# Design review: an antibody Fv against a YdhG-like domain-containing protein

The starting design is an antibody Fv that sits on a largely helical face of its target, a YdhG-like domain-containing protein. Its heavy chain (HC) makes most of the contact, with some help from the light chain (LC). All structures and changes in binding described here are computed, not measured.

Target: MFQDSTIRKSLDQYIQRRILEIPTEIKQTFPAIKQIWKCKDESDFLYGYYVGKIEEGALHYLLKATRASAGGYVDTFEIRGIIETHKRDLQEAIKSAIN

Starting design: VH: EVQLVESGGGLVQPGGSLRLSCAASGFKFYLHEMNWVRQAPGKGLEWVGEIDKSAYGGTTHYAESVKGRFTISRDDSKNSLYLQMNSLKTEDTAVYYCARTDYEFDDNDRLHPGLDPWGQGTTVTVSS VL: DIVMTQTPLSLSVTPGQPASISCKSSQSLLNSLGNTKLNWVLQKPGQSPQRLIYEVSNRFSGVPDRFSGSGSGTDFTLKISRVEAEDVGVYYCMQLLEPYTFGQGTKLEIK

The two are predicted to dock like this:
Amino acid sequence: MFQDSTIRKSLDQYIQRRILEIPTEIKQTFPAIKQIWKCKDESDFLYGYYVGKIEEGALHYLLKATRASAGGYVDTFEIRGIIETHKRDLQEAIKSAIN
Amino acid sequence: EVQLVESGGGLVQPGGSLRLSCAASGFKFYLHEMNWVRQAPGKGLEWVGEIDKSAYGGTTHYAESVKGRFTISRDDSKNSLYLQMNSLKTEDTAVYYCARTDYEFDDNDRLHPGLDPWGQGTTVTVSS
Amino acid sequence: DIVMTQTPLSLSVTPGQPASISCKSSQSLLNSLGNTKLNWVLQKPGQSPQRLIYEVSNRFSGVPDRFSGSGSGTDFTLKISRVEAEDVGVYYCMQLLEPYTFGQGTKLEIK
Repeated sequence: MFQDSTIRKSLDQYIQRRILEIPTEIKQTFPAIKQIWKCKDESDFLYGYYVGKIEEGALHYLLKATRASAGGYVDTFEIRGIIETHKRDLQEAIKSAIN
Repeated sequence: EVQLVESGGGLVQPGGSLRLSCAASGFKFYLHEMNWVRQAPGKGLEWVGEIDKSAYGGTTHYAESVKGRFTISRDDSKNSLYLQMNSLKTEDTAVYYCARTDYEFDDNDRLHPGLDPWGQGTTVTVSS
Repeated sequence: DIVMTQTPLSLSVTPGQPASISCKSSQSLLNSLGNTKLNWVLQKPGQSPQRLIYEVSNRFSGVPDRFSGSGSGTDFTLKISRVEAEDVGVYYCMQLLEPYTFGQGTKLEIK
């Protein structure tokens, strides 16, 4: 009955929790990584990196939580939509950690 | 520290109206669903309703006992939750708590909701 | 609405002895993800409610390990292995399939 709402709330909270971890991860690892992988704009690089990482993690989480056997049943556009509602928080987490 | 503080309670006659407020601090209010729960004198807890995050339209849900009479709203810029109570009845007499929905991961990385924290409550008395 | 029925409604326990509280739901509490949406909440005298157990058997952070939950289907139990003075209060089971509902509460006292 409220299947989409239950899944949406679950994914939302998963994504929110992963964003909270970003500043610590960046501070621990990015100084070394930036010496190897040069980029023109660190904020844009990390935004793209973490959007991709979070999308993959959210897909994995959802498949485990629903015991779905095929990624084709999971709408990655819906996952991306939920990540987009967190755009401000994601940008702030990255910005706070690279300064 | 995470804190919720209710206000606006008082004495009101049947058929009257009252507006409760809940001030939040110590957390990013806009990231959380919020709830109202009440407790009549000498009685147990009764969930009143919830409001979703504004990012998802701030959709509200209510217990049947208050539907059509109570309205939950939020103002994220003021970190505040509100309960507008209309057409009050004597059975609405209670301590009203606000409570945040928060989530915990279990050992299998599944998410589970619970209400934490709760405010200290504000007393509403509906009496002639 | 889902009715939650607790027994007993009042319980007097000698310190150091176990306590057990039953909660029965009028229907299954399983959600679409296979999780059983049953929590336990404690309200100590003069205080606001506080969270205790989630998903039948999982303690929230900071909850002593003398508290344990069990159950399945529609029958659930909260146990305290050794009751301490600080455990006095009213215990509620709560189901989290909307609309949320609570049991009537079980008052735990020290005798």

Numbering is sequential along each chain and follows no antibody scheme. HC E33, HC E50 and LC E98 form salt bridges with target K9, while HC D52 pairs with target R8. HC K53 and Y56 meet target D12, and CDR-H3 lies across target Q13, Y14 and R17. Each variant is built on, and compared with, the best design so far, called the incumbent.

## HC Y56W

HC Y56, in CDR-H2, rests against target R8, D12 and T85 and hydrogen-bonds to D12. With tryptophan here, predicted affinity falls sharply. No reliable pose emerges, but the larger ring may fit poorly, and it lacks the tyrosine hydroxyl.

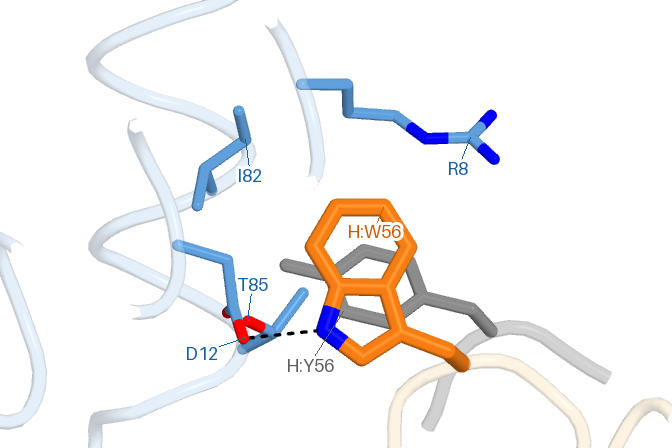
HC Y56W beside target R8, D12, I82 and T85, with the old side chain gray, the new one orange and target residues blue. These views use one predicted model apiece and draw its polar contacts as dashes; a bond that most other predictions lack is treated as absent in the text.

## HC Y103L

In CDR-H3, HC Y103 lies against target Q13 and makes a backbone hydrogen bond to target R17. Leucine renders the modelled binder far less sticky, with no dependable placement. A branched aliphatic side chain is perhaps a poor replacement for the flat ring.

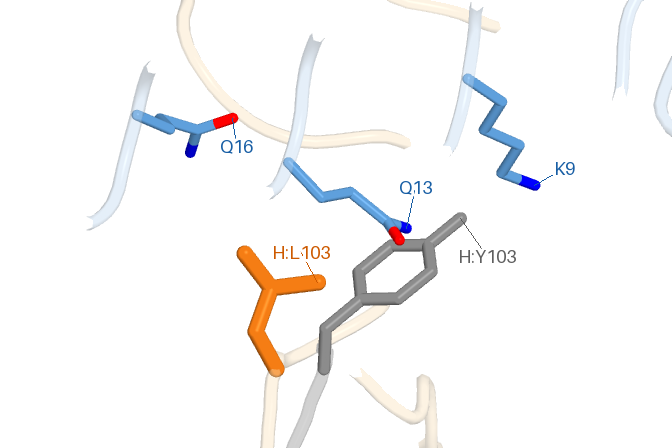
HC Y103L with target K9, Q13 and Q16.

## HC L31N

HC L31, in CDR-H1, leans on target Q16. The asparagine variant is predicted to bind more tightly and becomes the incumbent. HC N31 keeps that contact, adds a backbone hydrogen bond to Q16 and hydrogen-bonds to target D89. A small amide probably suits this polar patch better than a hydrocarbon does.

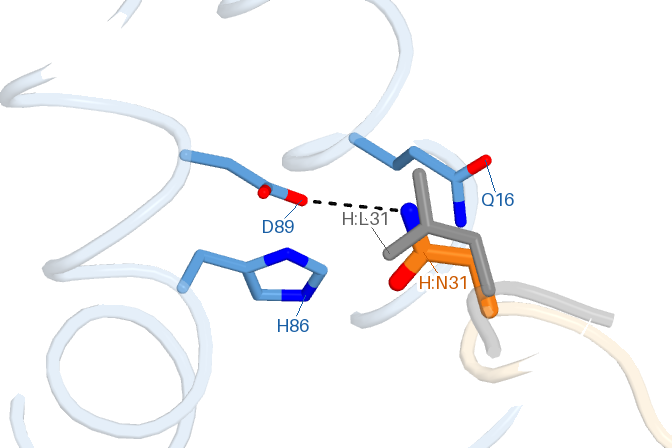
HC L31N with target Q16, H86 and D89.

## HC N31H and HC K53D

Histidine replaces HC N31, which bonds to target Q16 and D89, and aspartate replaces HC K53, the CDR-H2 salt-bridge partner of target D12. In short, the prediction is much worse. The complex cannot be modelled with confidence. Repulsion between the new aspartate and target D12 is plausible, but the two substitutions cannot be judged separately.

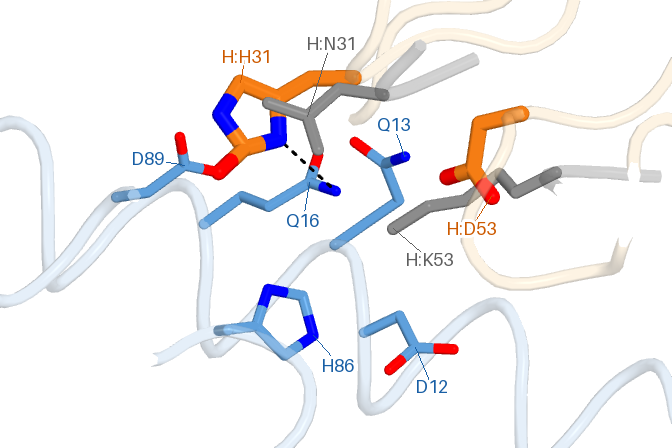
HC N31H and K53D with target D12, Q13, Q16, H86 and D89.

## HC Y56L

In the incumbent, HC Y56 contacts target R8, D12 and T85, hydrogen-bonding to D12 and T85. Should the binder carry leucine instead, its affinity is expected to fall. HC L56 retains only the packing against target D12. Some new packing appears elsewhere, but HC D52 loses its salt bridge to target R8 and HC Y103 its bond to target R17. The tyrosine may therefore help seat other parts of the interface.

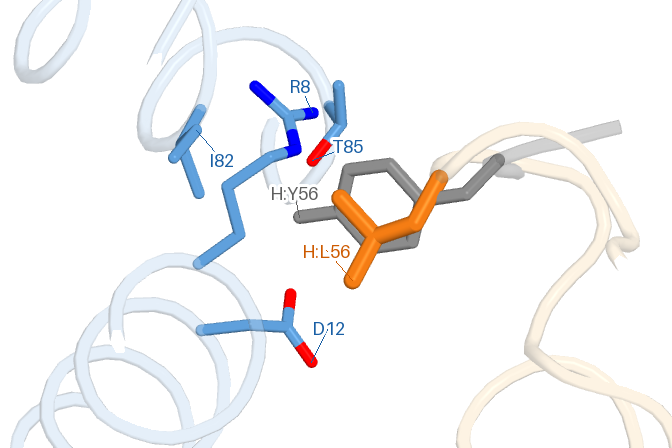
HC Y56L with target R8, D12, I82 and T85.

## HC K53I

HC K53 lies against target D12 and pairs with its charge. Swap in isoleucine and the binder ends up much weaker in the prediction, without a trustworthy pose. The lost salt bridge may contribute, as may the awkward fit of a beta-branched side chain in this loop.

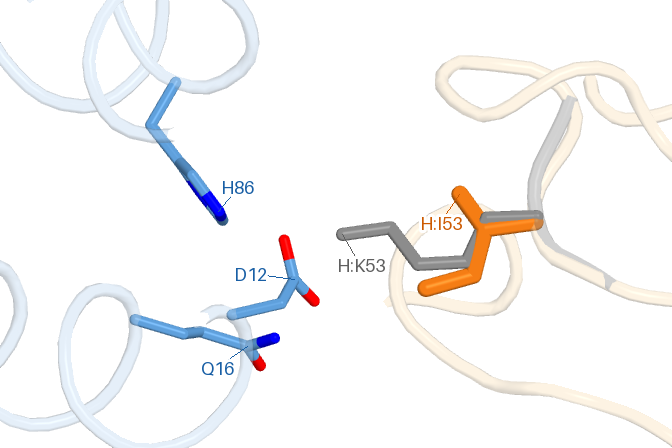
HC K53I, laid onto the earlier design's pose, with target D12, Q16 and H86.

## HC D52Y

HC D52, in CDR-H2, forms a salt bridge with target R8. With tyrosine in its place, computed affinity drops steeply. The binding geometry is uncertain, though removing the charge and adding bulk could both hurt.

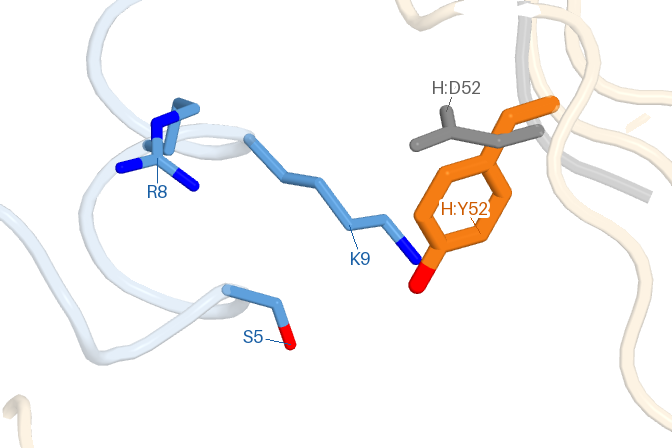
HC D52Y with target S5, R8 and K9.

## HC R110N

HC R110, in CDR-H3, hydrogen-bonds to the backbone of target K64 but sits near the similarly charged target R67. Asparagine leaves the modelled binder about as sticky as before, so the incumbent stays. HC N110 makes no lasting contact. HC Y103 and L111 also lose contacts, while HC K28 gains a salt bridge to target E92. That gain and the relief from repulsion may offset the losses.

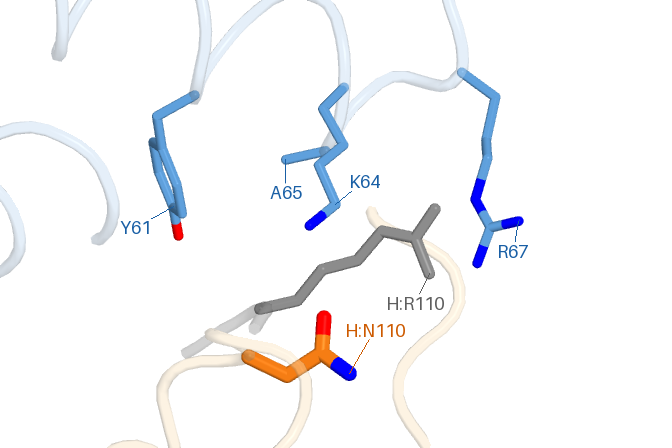
HC R110N with target Y61, K64, A65 and R67.

## HC Y56E

Glutamate replaces the HC Y56 ring that spans target R8, D12 and T85. The result is predicted to be a far looser binder than the incumbent. No convincing pose is found; the likely costs are lost ring packing and a negative charge beside target D12.

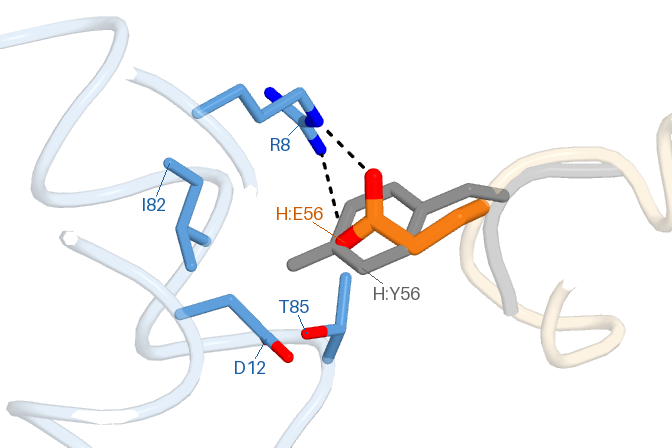
HC Y56E with target R8, D12, I82 and T85.

## HC K53L and LC E98L

HC K53 forms a salt bridge with target D12, and LC E98, in CDR-L3, does so with target K9. Both become leucine. In a word, the prediction is better, and both substitutions carry forward.

HC L53 only grazes target D12 and Q16, and LC L98 only brushes target K9, so the contacts do not explain the gain. Charged groups pay to shed water, and these salt bridges may not have repaid that cost. Neither substitution can be credited alone, and the contrast with HC K53I could reflect side-chain shape or the accompanying LC change.

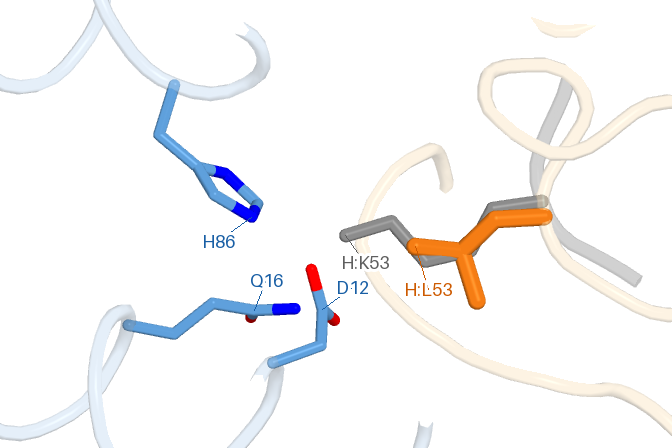
HC K53L with target D12, Q16 and H86.

## HC Y103R

HC Y103 now rests on target Q13 alone. Should arginine take its place, predicted affinity declines. HC R103 keeps that contact and gains a salt bridge to target D12, but HC E33 loses its hold on target K9 and HC N31 its backbone bond to target Q13. The new pairing seems not to make up for the disturbance.

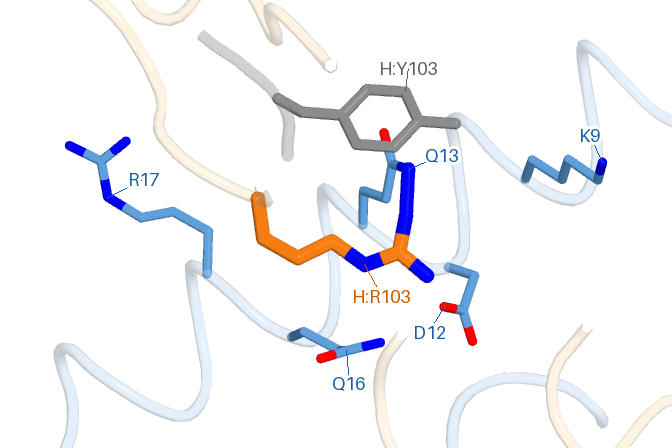
HC Y103R with target K9, D12, Q13, Q16 and R17.

## HC N31L

HC N31 hydrogen-bonds to target Q13, Q16 and D89. Swap leucine back in and the computed binder ends up far weaker, with no settled pose. This supports a role for the amide, which may matter more now that the HC K53 and LC E98 salt bridges are gone.

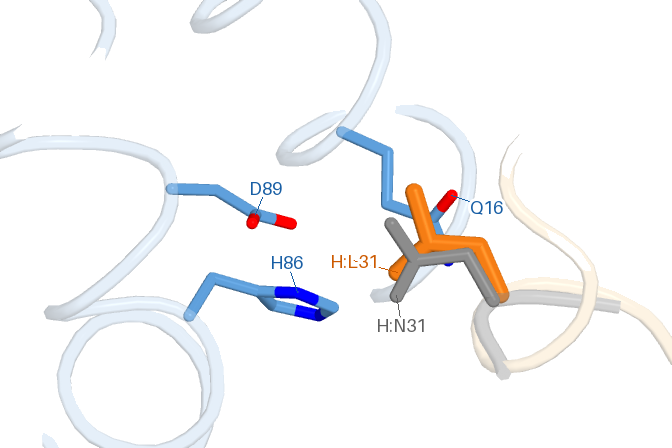
HC N31L, laid onto the earlier design's pose, with target Q16, H86 and D89.

## HC Y56N and HC D109M

HC Y56 contacts target M1, R8 and D12, while HC D109, in CDR-H3, just reaches target Y61 and K64. With asparagine and methionine in their respective places, predicted affinity falls a long way, and the pose is unresolved. The other HC Y56 variants make the missing ring a suspect, although the methionine could also contribute.

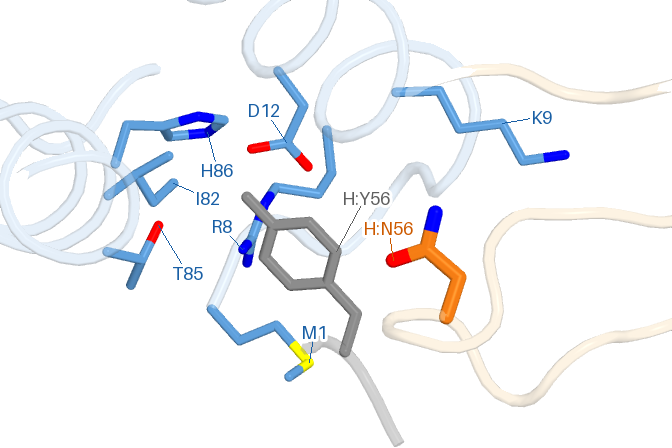
HC Y56N with target M1, R8, D12, T85 and their neighbors.

## LC K37N

LC K37, in CDR-L1, has no persistent contact with the target. Asparagine renders the binder stickier in the model, and this variant becomes the incumbent. LC N37 has no persistent contact either, so the contacts offer no explanation. An indirect effect on loop shape or charge is possible.

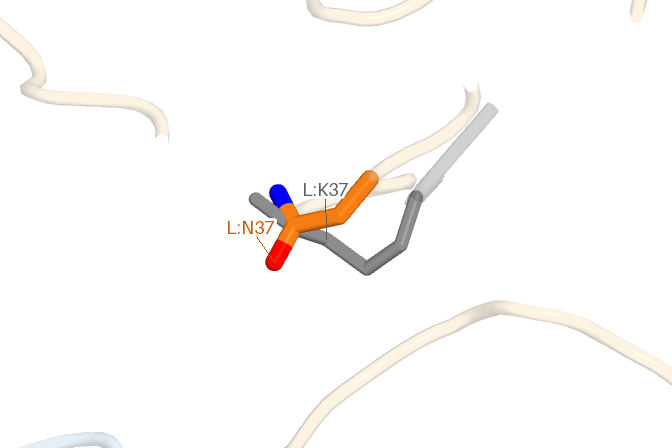
LC K37N, with no target residue close enough to draw.

## LC L33F

LC L33, in CDR-L1, nestles against target T6, I7 and A65. The phenylalanine variant is predicted to bind far more loosely than the incumbent. Its ring contacts target I7, S10, A65 and T66 but no longer T6. Despite some gains elsewhere, LC N31 also leaves target T6, and CDR-H3 loses backbone bonds to target R17 and Y61. The extra bulk probably shifts how the Fv sits.

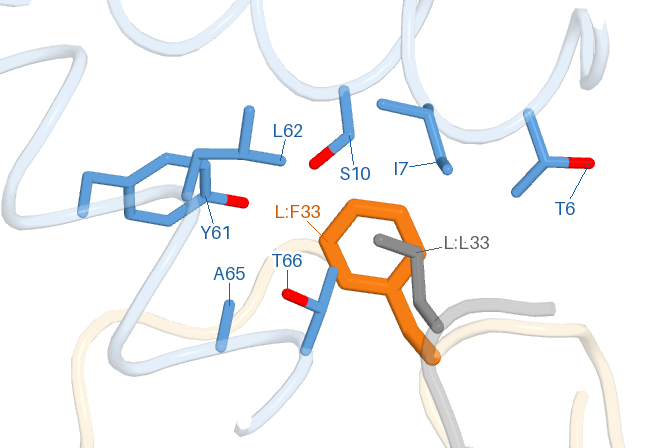
LC L33F with target T6, I7, S10, Y61, L62, A65 and T66.

## HC F105W

HC F105, in CDR-H3, lies against target Y14 and R17. The predicted effect of tryptophan is, in a word, neutral, and the incumbent stays. HC W105 keeps those contacts and extends to target R18 and Y61. There appears to be room for a larger ring but little reward for it.

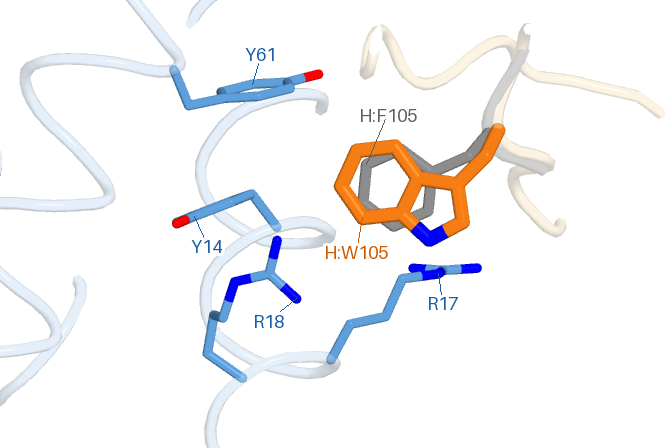
HC F105W with target Y14, R17, R18 and Y61.

## The design with HC L31N, HC K53L, LC K37N and LC E98L

The best design overall carries these four substitutions and is predicted to bind far better than the start. Confidence in its modelled interface is moderate.

Final design: VH: EVQLVESGGGLVQPGGSLRLSCAASGFKFYNHEMNWVRQAPGKGLEWVGEIDLSAYGGTTHYAESVKGRFTISRDDSKNSLYLQMNSLKTEDTAVYYCARTDYEFDDNDRLHPGLDPWGQGTTVTVSS VL: DIVMTQTPLSLSVTPGQPASISCKSSQSLLNSLGNTNLNWVLQKPGQSPQRLIYEVSNRFSGVPDRFSGSGSGTDFTLKISRVEAEDVGVYYCMQLLLPYTFGQGTKLEIK

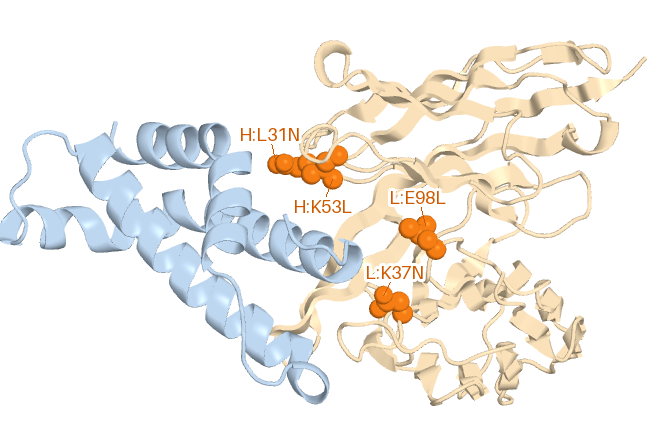
The whole final complex, with the target pale blue, the binder pale orange and side chains that differ from the start as orange spheres.

## What this target wants

The predictions favor a small amide at HC 31, facing target Q16 and D89, and tyrosines at HC 56, against target R8 and D12, and HC 103, against target Q13. They favor aspartate at HC 52 opposite target R8. HC E33 and E50 still pair with target K9, though neither is varied. Leucine at LC 33 suits the patch around target T6, I7 and A65, while either phenylalanine or tryptophan serves at HC 105.

Not every salt bridge appears necessary: leucines at HC 53 and LC 98 are favored as a pair. Asparagine is also preferred to lysine at LC 37, despite making no regular contact.

The predictions argue against extra bulk at HC 52, HC 56 or LC 33, against trading either interface tyrosine for an aliphatic or charged residue, and against leucine at HC 31 or isoleucine at HC 53. A new contact is best judged by what happens to the rest of the interface.